The target is the hydrogenase maturation peptidase HycI from Methanobacterium.

Target sequence: MILTMGNELRGDDGLGPCIAQKLSPLIGDSPSTVVIDGGAVPENFTGAIRKEKPSHILIIDAVDMGELPGHIRIIKTEEIANYNISTHAMPLSFLIKYMQSDMDVEVVILGLQPGKMEIGSKISKEVKKSIDNIINFFKSNYLVN

Starting minibinder sequence: SEEELRDLKSQYTITEAVKIFYQKILARTKDPKARKAAEAMIARLAAQKERVAERIREAERQQ

Predicted structure:
Amino acid sequence: MILTMGNELRGDDGLGPCIAQKLSPLIGDSPSTVVIDGGAVPENFTGAIRKEKPSHILIIDAVDMGELPGHIRIIKTEEIANYNISTHAMPLSFLIKYMQSDMDVEVVILGLQPGKMEIGSKISKEVKKSIDNIINFFKSNYLVN
Amino acid sequence: SEEELRDLKSQYTITEAVKIFYQKILARTKDPKARKAAEAMIARLAAQKERVAERIREAERQQ
């Protein structure tokens, strides 16, 4: 399962939803892989996530890591509490703990450094470039036989 | 260029994240067919990561 989250109306905080919208056509009807766009309130999707019965979740989210906009980092579960979380209603660490209390699931987190997240702003050029790198990775690895 | 180097580093990190994801699948999956598929994917991603690492080293030498 690939789980994204963020707010499309808040500039670079829309990077998760943007990725989900672009990945869903590439994944298609794969029985082993599903993309869920959790949007601004990913905790409302725990029922949908539970129904899919995932063993492994790749989370892609905007995370303020104190880096330049567009920087990509693998975030370890023990490090989540040390980072400023994007504008989620629920902290990412709590969402993961909640899912793992209810499901036997492994999580890998791919954090993307946002630039501007002001209401009405667009996704920045730097973040858009990183989105393209992610999408191109999946194109190359899912469409190449 | 600095933009090209940044893109290569991003590609490296994405490849590593997905490789870790498949390593976690392999550690817990019991189905022999799924295990073989995960092993093949891990091997492919390891080779891809090394190719990107070589391009990073080359780009850094040109600075």

All structures and binding effects described here are computed predictions, not experimental measurements.

The first mutant of the binder, D7->W + T15->Y + F21->V + K24->Q, ranks far worse than the starting design, which remains the parent. It cannot be placed on the target with confidence. In the parent, F21 lies against target H56, I57, L58 and V108, while D7 and K24 form salt bridges to target K129 and E106. Shrinking the ring and removing both charges probably weakens several anchors at once.

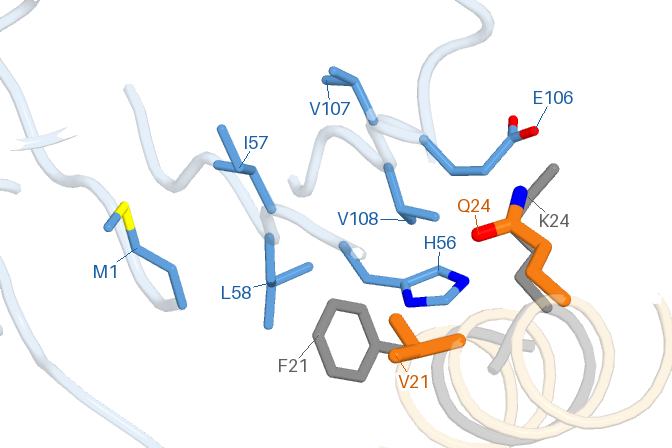
F21->V and K24->Q near target H56, L58, E106 and V108, with old side chains in gray, new ones in orange and target residues in blue. Each close-up shows one of several predicted models, with close polar atoms joined by dashes; the text goes by what most predictions agree on, which may be fewer bonds.

R6->M + T13->I + F21->Y is expected to be a stronger binder and becomes the parent. Binder Y21 keeps the packing of the phenylalanine and adds hydrogen bonds to the backbone of target M1 and H56. Binder I13 covers target I72, R73 and I74, as threonine does, and position 6 has no steady contact in either form. Tyrosine plausibly suits a nonpolar patch bordered by backbone polar groups, although its share of the gain is not isolated.

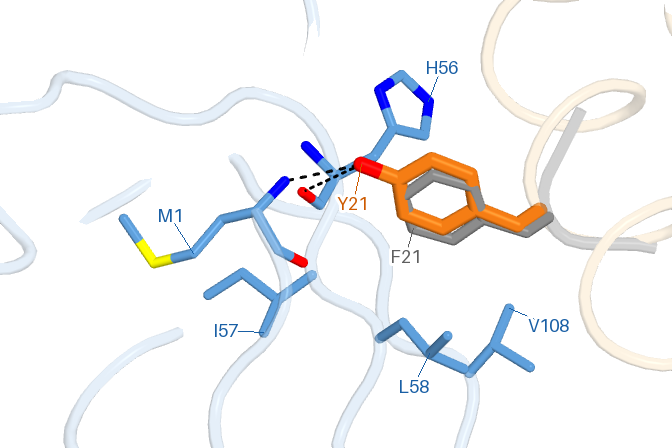
F21->Y among target M1, H56, I57, L58 and V108.

With I14->F + R44->N, predicted binding is far weaker, and no reliable complex emerges. The parent's I14 sits among target I72, N133, I134 and F137, where a strand meets a helix, and a rigid ring may be too large for that space. The short asparagine may also fail to replace the hydrogen bond from binder R44 to the backbone of target S140.

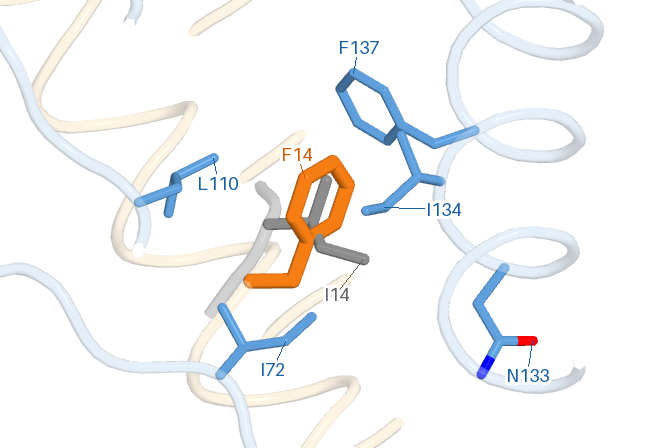
I14->F beside target I72, N133, I134 and F137.

V18->N + I20->F + Y21->Q is predicted to destabilize the complex greatly, leaving the binder's position uncertain. In the parent, V18 rests on target F137, Y21 covers the patch around target L58, and I20 only grazes target I74 and V108. Amides are costly to strip of water, so they are probably poor substitutes at the nonpolar contacts of positions 18 and 21.

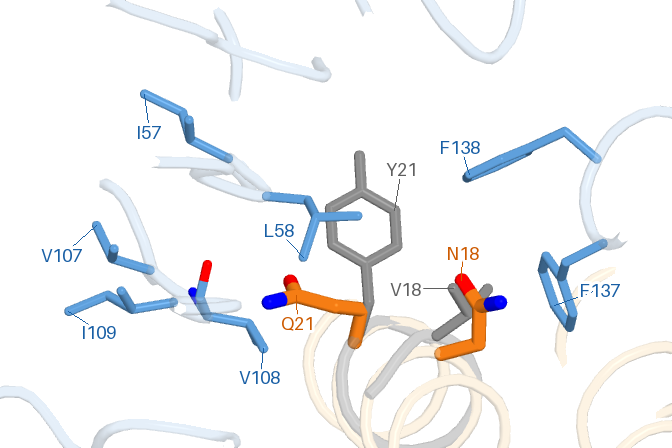
Y21->Q and V18->N, overlaid on the parent's pose, with target L58, V108 and F137.

The mutant I13->F + I14->M + T15->I + Y22->L ranks far worse and has no dependable binding geometry. It alters consecutive binder residues that lie against target I72 to I74 and F137, along with a tyrosine that brushes target Y142. All the replacements are hydrophobic, which suggests that this surface selects for shape as well as nonpolar character.

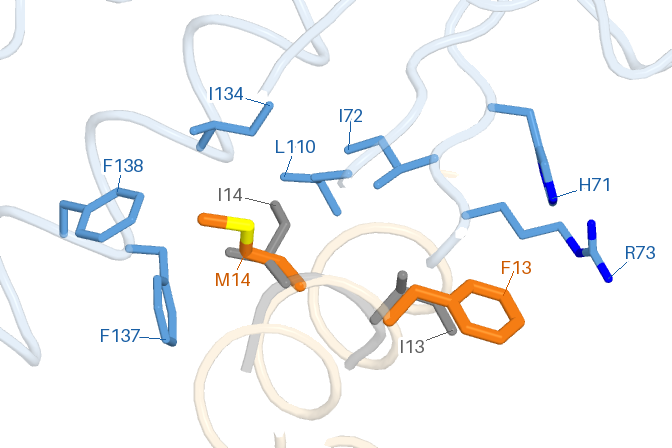
I14->M and I13->F near target I72, R73, I134 and F137.

Y22->N + R44->K is expected to enhance affinity, and both changes are carried forward. Binder N22, like the tyrosine, makes only glancing contact with target Y142. Binder K44 gives up the arginine's hydrogen bond to target S140 and sits loosely by S140 and N141. The new contacts appear elsewhere, as binder V18 and M41 now pack against target Y142. Removing the bulky ring at position 22 may let these neighbors close in.

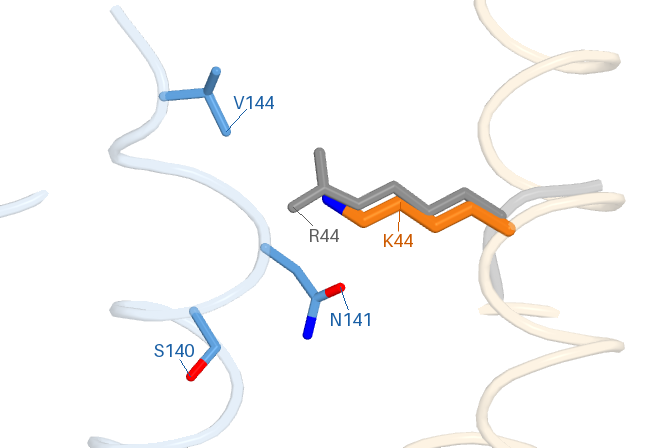
R44->K beside target S140, N141 and V144.

Predicted binding is much weaker for T15->W + K44->H + Q48->S. Binder W15 touches target F137, as threonine does, and finds no further partner for its large ring. Binder H44 gains a hydrogen bond to target N141, but S48 loses the one made by glutamine. Despite some gains elsewhere, binder M41 no longer packs against target Y142, nor R28 against target H56, so the fit may be disturbed well beyond the changed sites.

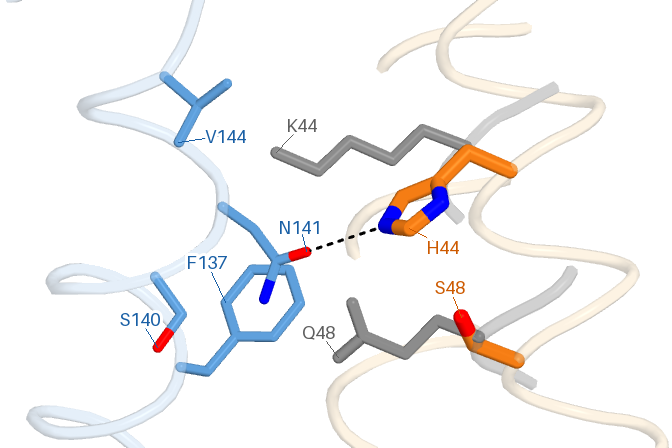
K44->H and Q48->S near target F137, S140 and N141.

D7->T + V18->E + I20->V + K24->R is expected to be a far weaker binder, and its placement is unresolved. The parent's V18 lies against the rings of target F137 and Y142, a setting likely to penalize a carboxylate. Threonine also cannot reproduce the salt bridge from binder D7 to target K129.

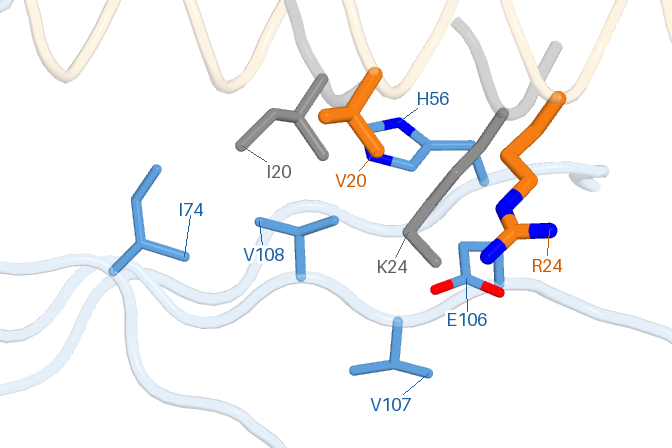
K24->R and I20->V with target H56, I74, E106 and V108.

T15->L + I25->L + Q48->H is expected to reduce affinity sharply. Binder L15 still meets target F137, and L25 retains both the packing and the backbone hydrogen bond with target H56. However, binder H48 loses the hydrogen bond to target N141, while binder Y21 and M41 separate from target V108 and Y142, respectively. These scattered losses may contribute, but they do not fully explain so large a drop.

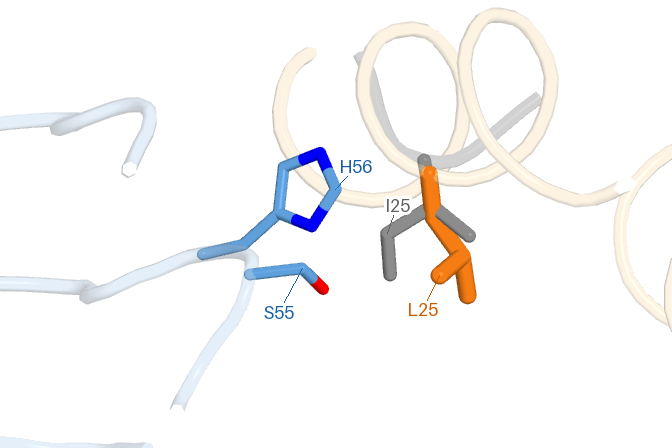
I25->L beside target S55 and H56.

The mutant D7->S + E16->K + E50->A + V52->L ranks better and takes over as the parent. Binder S7 keeps a hydrogen bond to target N133 but gives up the salt bridge to K129. Binder K16 rests on target I74 as the glutamate does, and positions 50 and 52 have no steady target partner. Binder Q48 also loses its hydrogen bond to target N141, so the contacts do not account for the gain. A less negative overall charge or a more stable second helix might.

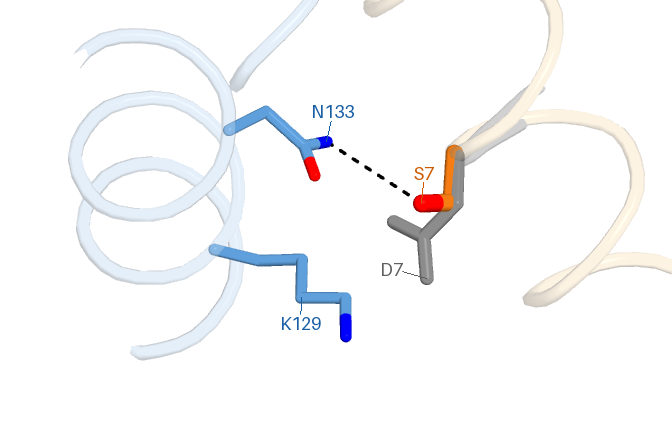
D7->S near target K129 and N133.

M6->N + I14->V + A17->Y + M41->F is predicted to destabilize the complex severely, and no trustworthy arrangement is found. Valine would fill less of the space that binder I14 occupies between target I72 and F137. Meanwhile, aromatic rings could crowd the places where binder A17 meets target I74 and binder M41 meets target Y142.

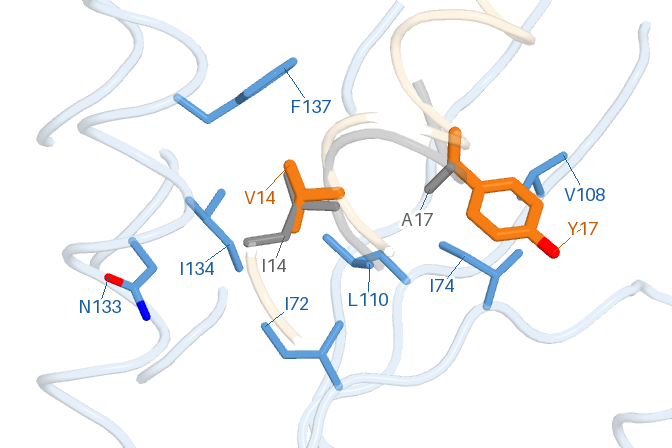
I14->V and A17->Y among target I72, I74, I134 and F137.

E2->K + I13->T + N22->H + P32->K ranks about the same as the parent, which is retained. Binder T13 covers the same target residues as isoleucine, I72 to I74. Binder H22 loses a hydrogen bond that N22 makes to target Y142 in this parent, and positions 2 and 32 stay clear of the target. Unless the changes offset one another, neither that bond nor the extra nonpolar bulk at position 13 matters much.

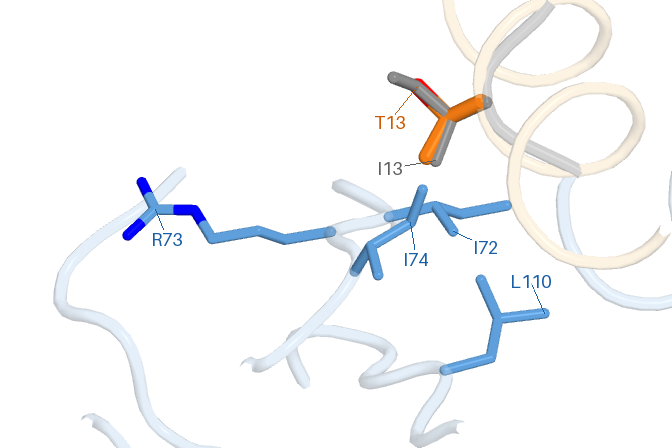
I13->T against target I72, R73 and I74.

For E2->K + S10->G + R28->K, predicted binding is stronger, and this mutant becomes the parent. Binder K28 keeps the salt bridge to target D104, drops the one to E106 and lies against H56. Binder G10 has only faint contact with target I72, where serine packs, and K2 has no steady partner. The hydrogen bond from binder Q48 to target N141 returns. Smaller side chains may let the binder seat better, but the contacts single out no cause.

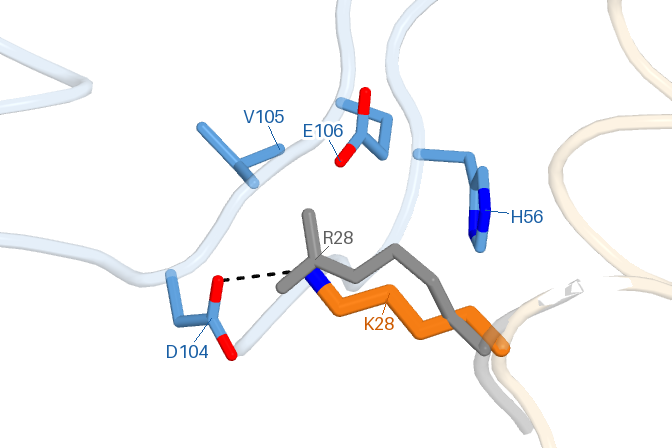
R28->K with target H56, D104 and E106.

A17->V + K24->R + M41->L ranks far worse, with no well-defined docking. The changes look conservative, but each affects a contact: binder A17 with target I74, binder K24 with target H56, E106 and V108, and binder M41 with target N141 and Y142. Added branching or a broad guanidinium group may fit poorly even though charge and hydrophobic character are preserved.

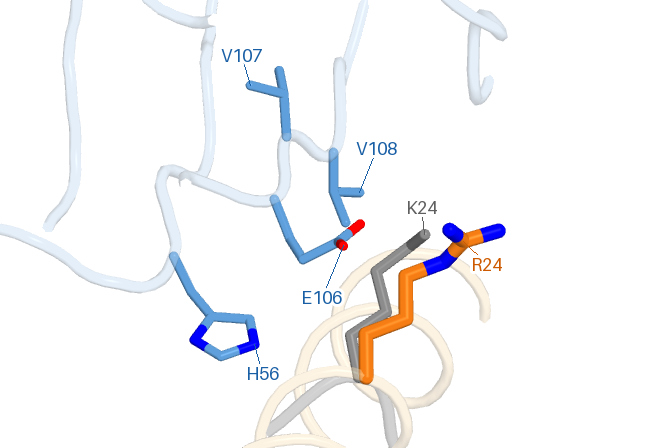
K24->R, superimposed on the parent's pose, near target H56, E106 and V108.

E3->L + Y21->R + K28->A + L45->F is expected to be a much weaker binder, and its contacts cannot be assigned reliably. Arginine at binder position 21 would bring a charge to the nonpolar surface of target L58 and V108. Alanine at 28 removes the salt bridge to target D104, and phenylalanine at 45 enlarges a side chain already touching target F137. Any of these could contribute.

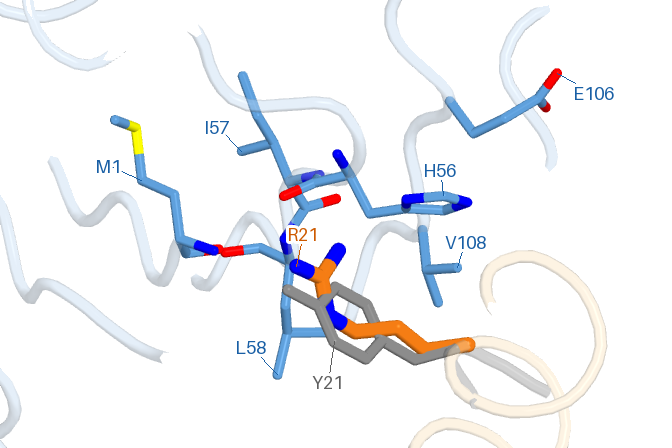
Y21->R, laid over the parent's pose, with target M1, H56, L58 and V108.

G10->N + A17->V + K24->H + K28->R is expected to reduce affinity greatly, even though it forms many new contacts. Binder N10 hydrogen bonds to target S130 and N133 and to the backbone of G70 and I72. Binder V17 reaches beyond target I74 to L58, V108 and L110, and R28 pairs with target D104 and E106. On the other hand, binder H24 merely leans on target H56, without the lysine's backbone hydrogen bond or its salt bridge to target E106. Binder Y21 loses target V108, and Q48 loses its bond to target N141. The new contacts may come at the expense of better ones.

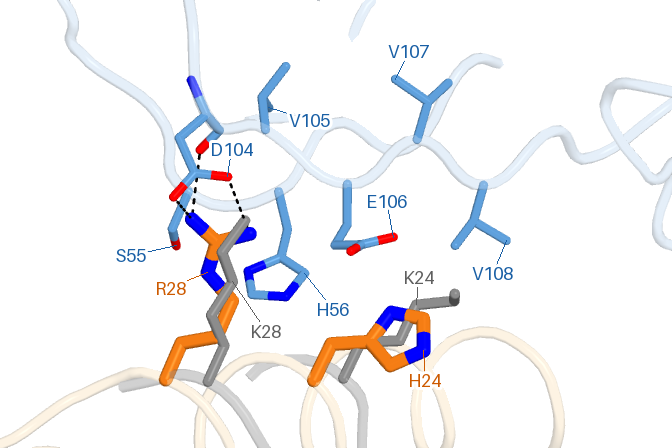
K28->R and K24->H near target H56, D104, E106 and V108.

Predicted binding is weaker with T15->M + Y21->I. Binder M15 keeps the contact with target F137. Binder I21 still covers target H56, L58 and V108, but loses I57 and the hydrogen bonds to the backbone of M1 and H56. Nearby, binder K24 and K28 also loosen their hold on target H56. An aliphatic side chain appears to do only part of the tyrosine's job, although the change at position 15 may share the cost.

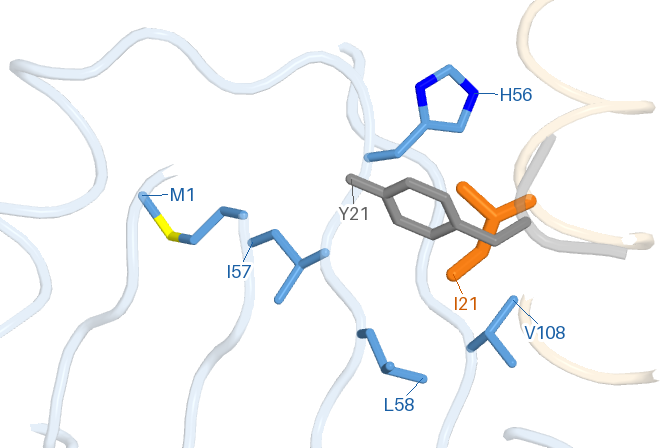
Y21->I among target M1, H56, I57, L58 and V108.

I14->W + A17->I + L45->D is predicted to destabilize the complex strongly, and no convincing binding mode remains. Binder W14 and I17 would add bulk where the first helix already lies against target I72 and I74. Binder D45 would put a charge where leucine meets target F137. Crowding and the loss of a nonpolar contact are both plausible causes.

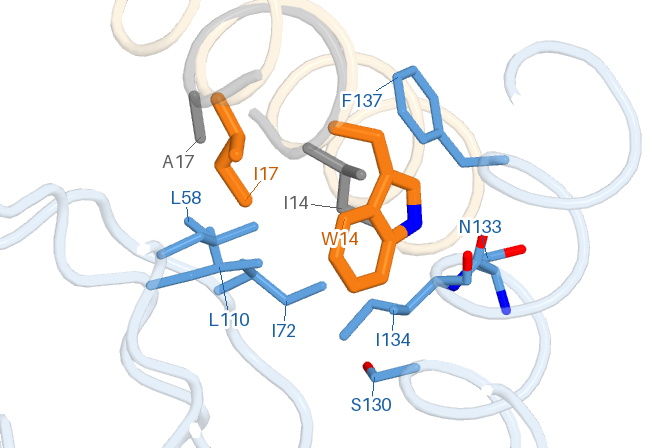
I14->W and A17->I, placed on the parent's pose, with target L58, I72, I134 and F137.

M6->R + I13->T + K16->D + K28->R leaves predicted binding essentially unchanged, and the parent stays. Binder R6 loses the contact that methionine makes with target G70 and H71 in this parent. Binder T13 and D16 keep the partners of the residues they replace, and R28 trades packing against target H56 for a salt bridge to E106. These positions seem tolerant, even of a charge reversal at 16.

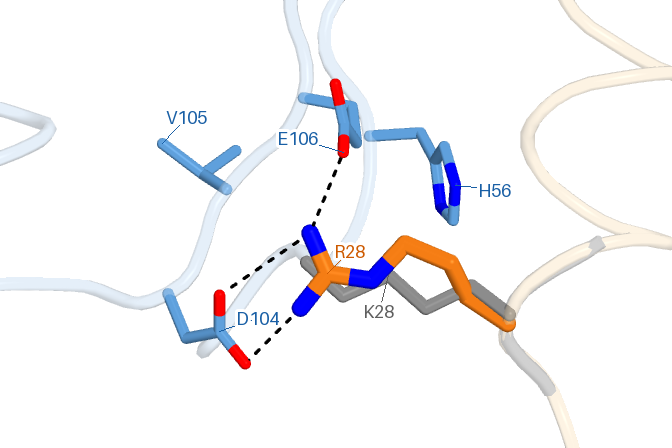
K28->R beside target H56, D104 and E106.

The best design overall is this parent, which ranks far better than the starting design and has a confidently predicted interface. It carries E2->K + R6->M + D7->S + S10->G + T13->I + E16->K + F21->Y + Y22->N + R28->K + R44->K + E50->A + V52->L.

Its sequence is: SKEELMSLKGQYIITKAVKIYNQKILAKTKDPKARKAAEAMIAKLAAQKARLAERIREAERQQ

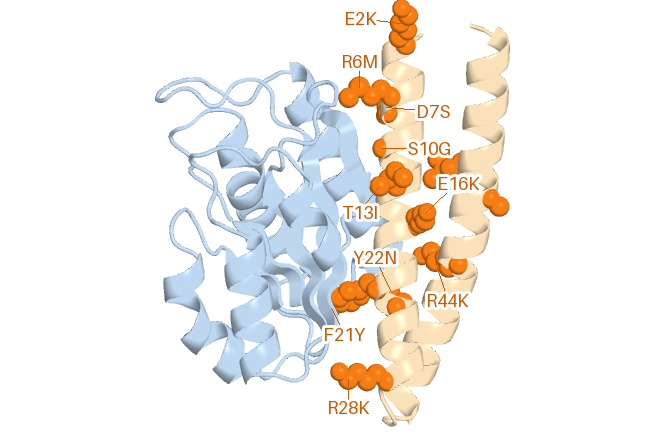
The whole final complex, with the target in pale blue, the binder in pale orange and the side chains that differ from the start as orange spheres.

The predictions favor a binder whose first helix lays closely fitted nonpolar side chains across the target's strands and the helix bearing F137. The core appears to be binder I14, between target I72 and F137; a small A17, against target I74; V18, against target F137 and Y142; and Y21, which combines packing on target L58 and V108 with hydrogen bonds to the backbone of M1 and H56. From the second helix, binder M41 and L45 add nonpolar cover for target Y142 and F137.

Around this core, the favored contacts are polar. Binder K24 pairs with target E106, and lysine or arginine at 28 pairs with target D104. Binder S7 hydrogen bonds to target N133, and K44 and Q48 to target N141. Binder positions 6, 13 and 16 appear to accept varied side chains, while the better designs have a residue smaller than tyrosine at 22.

The predictions disfavor mutants that resize binder I14, enlarge T15 or A17, replace K24, remove the ring at 21, or put strongly polar or charged groups at 18 or 45. These changes all occur alongside others, so each warning is an inference from the pattern. Against this target, preserving the fit of the core appears to matter more for predicted affinity than adding bulk or extra contacts.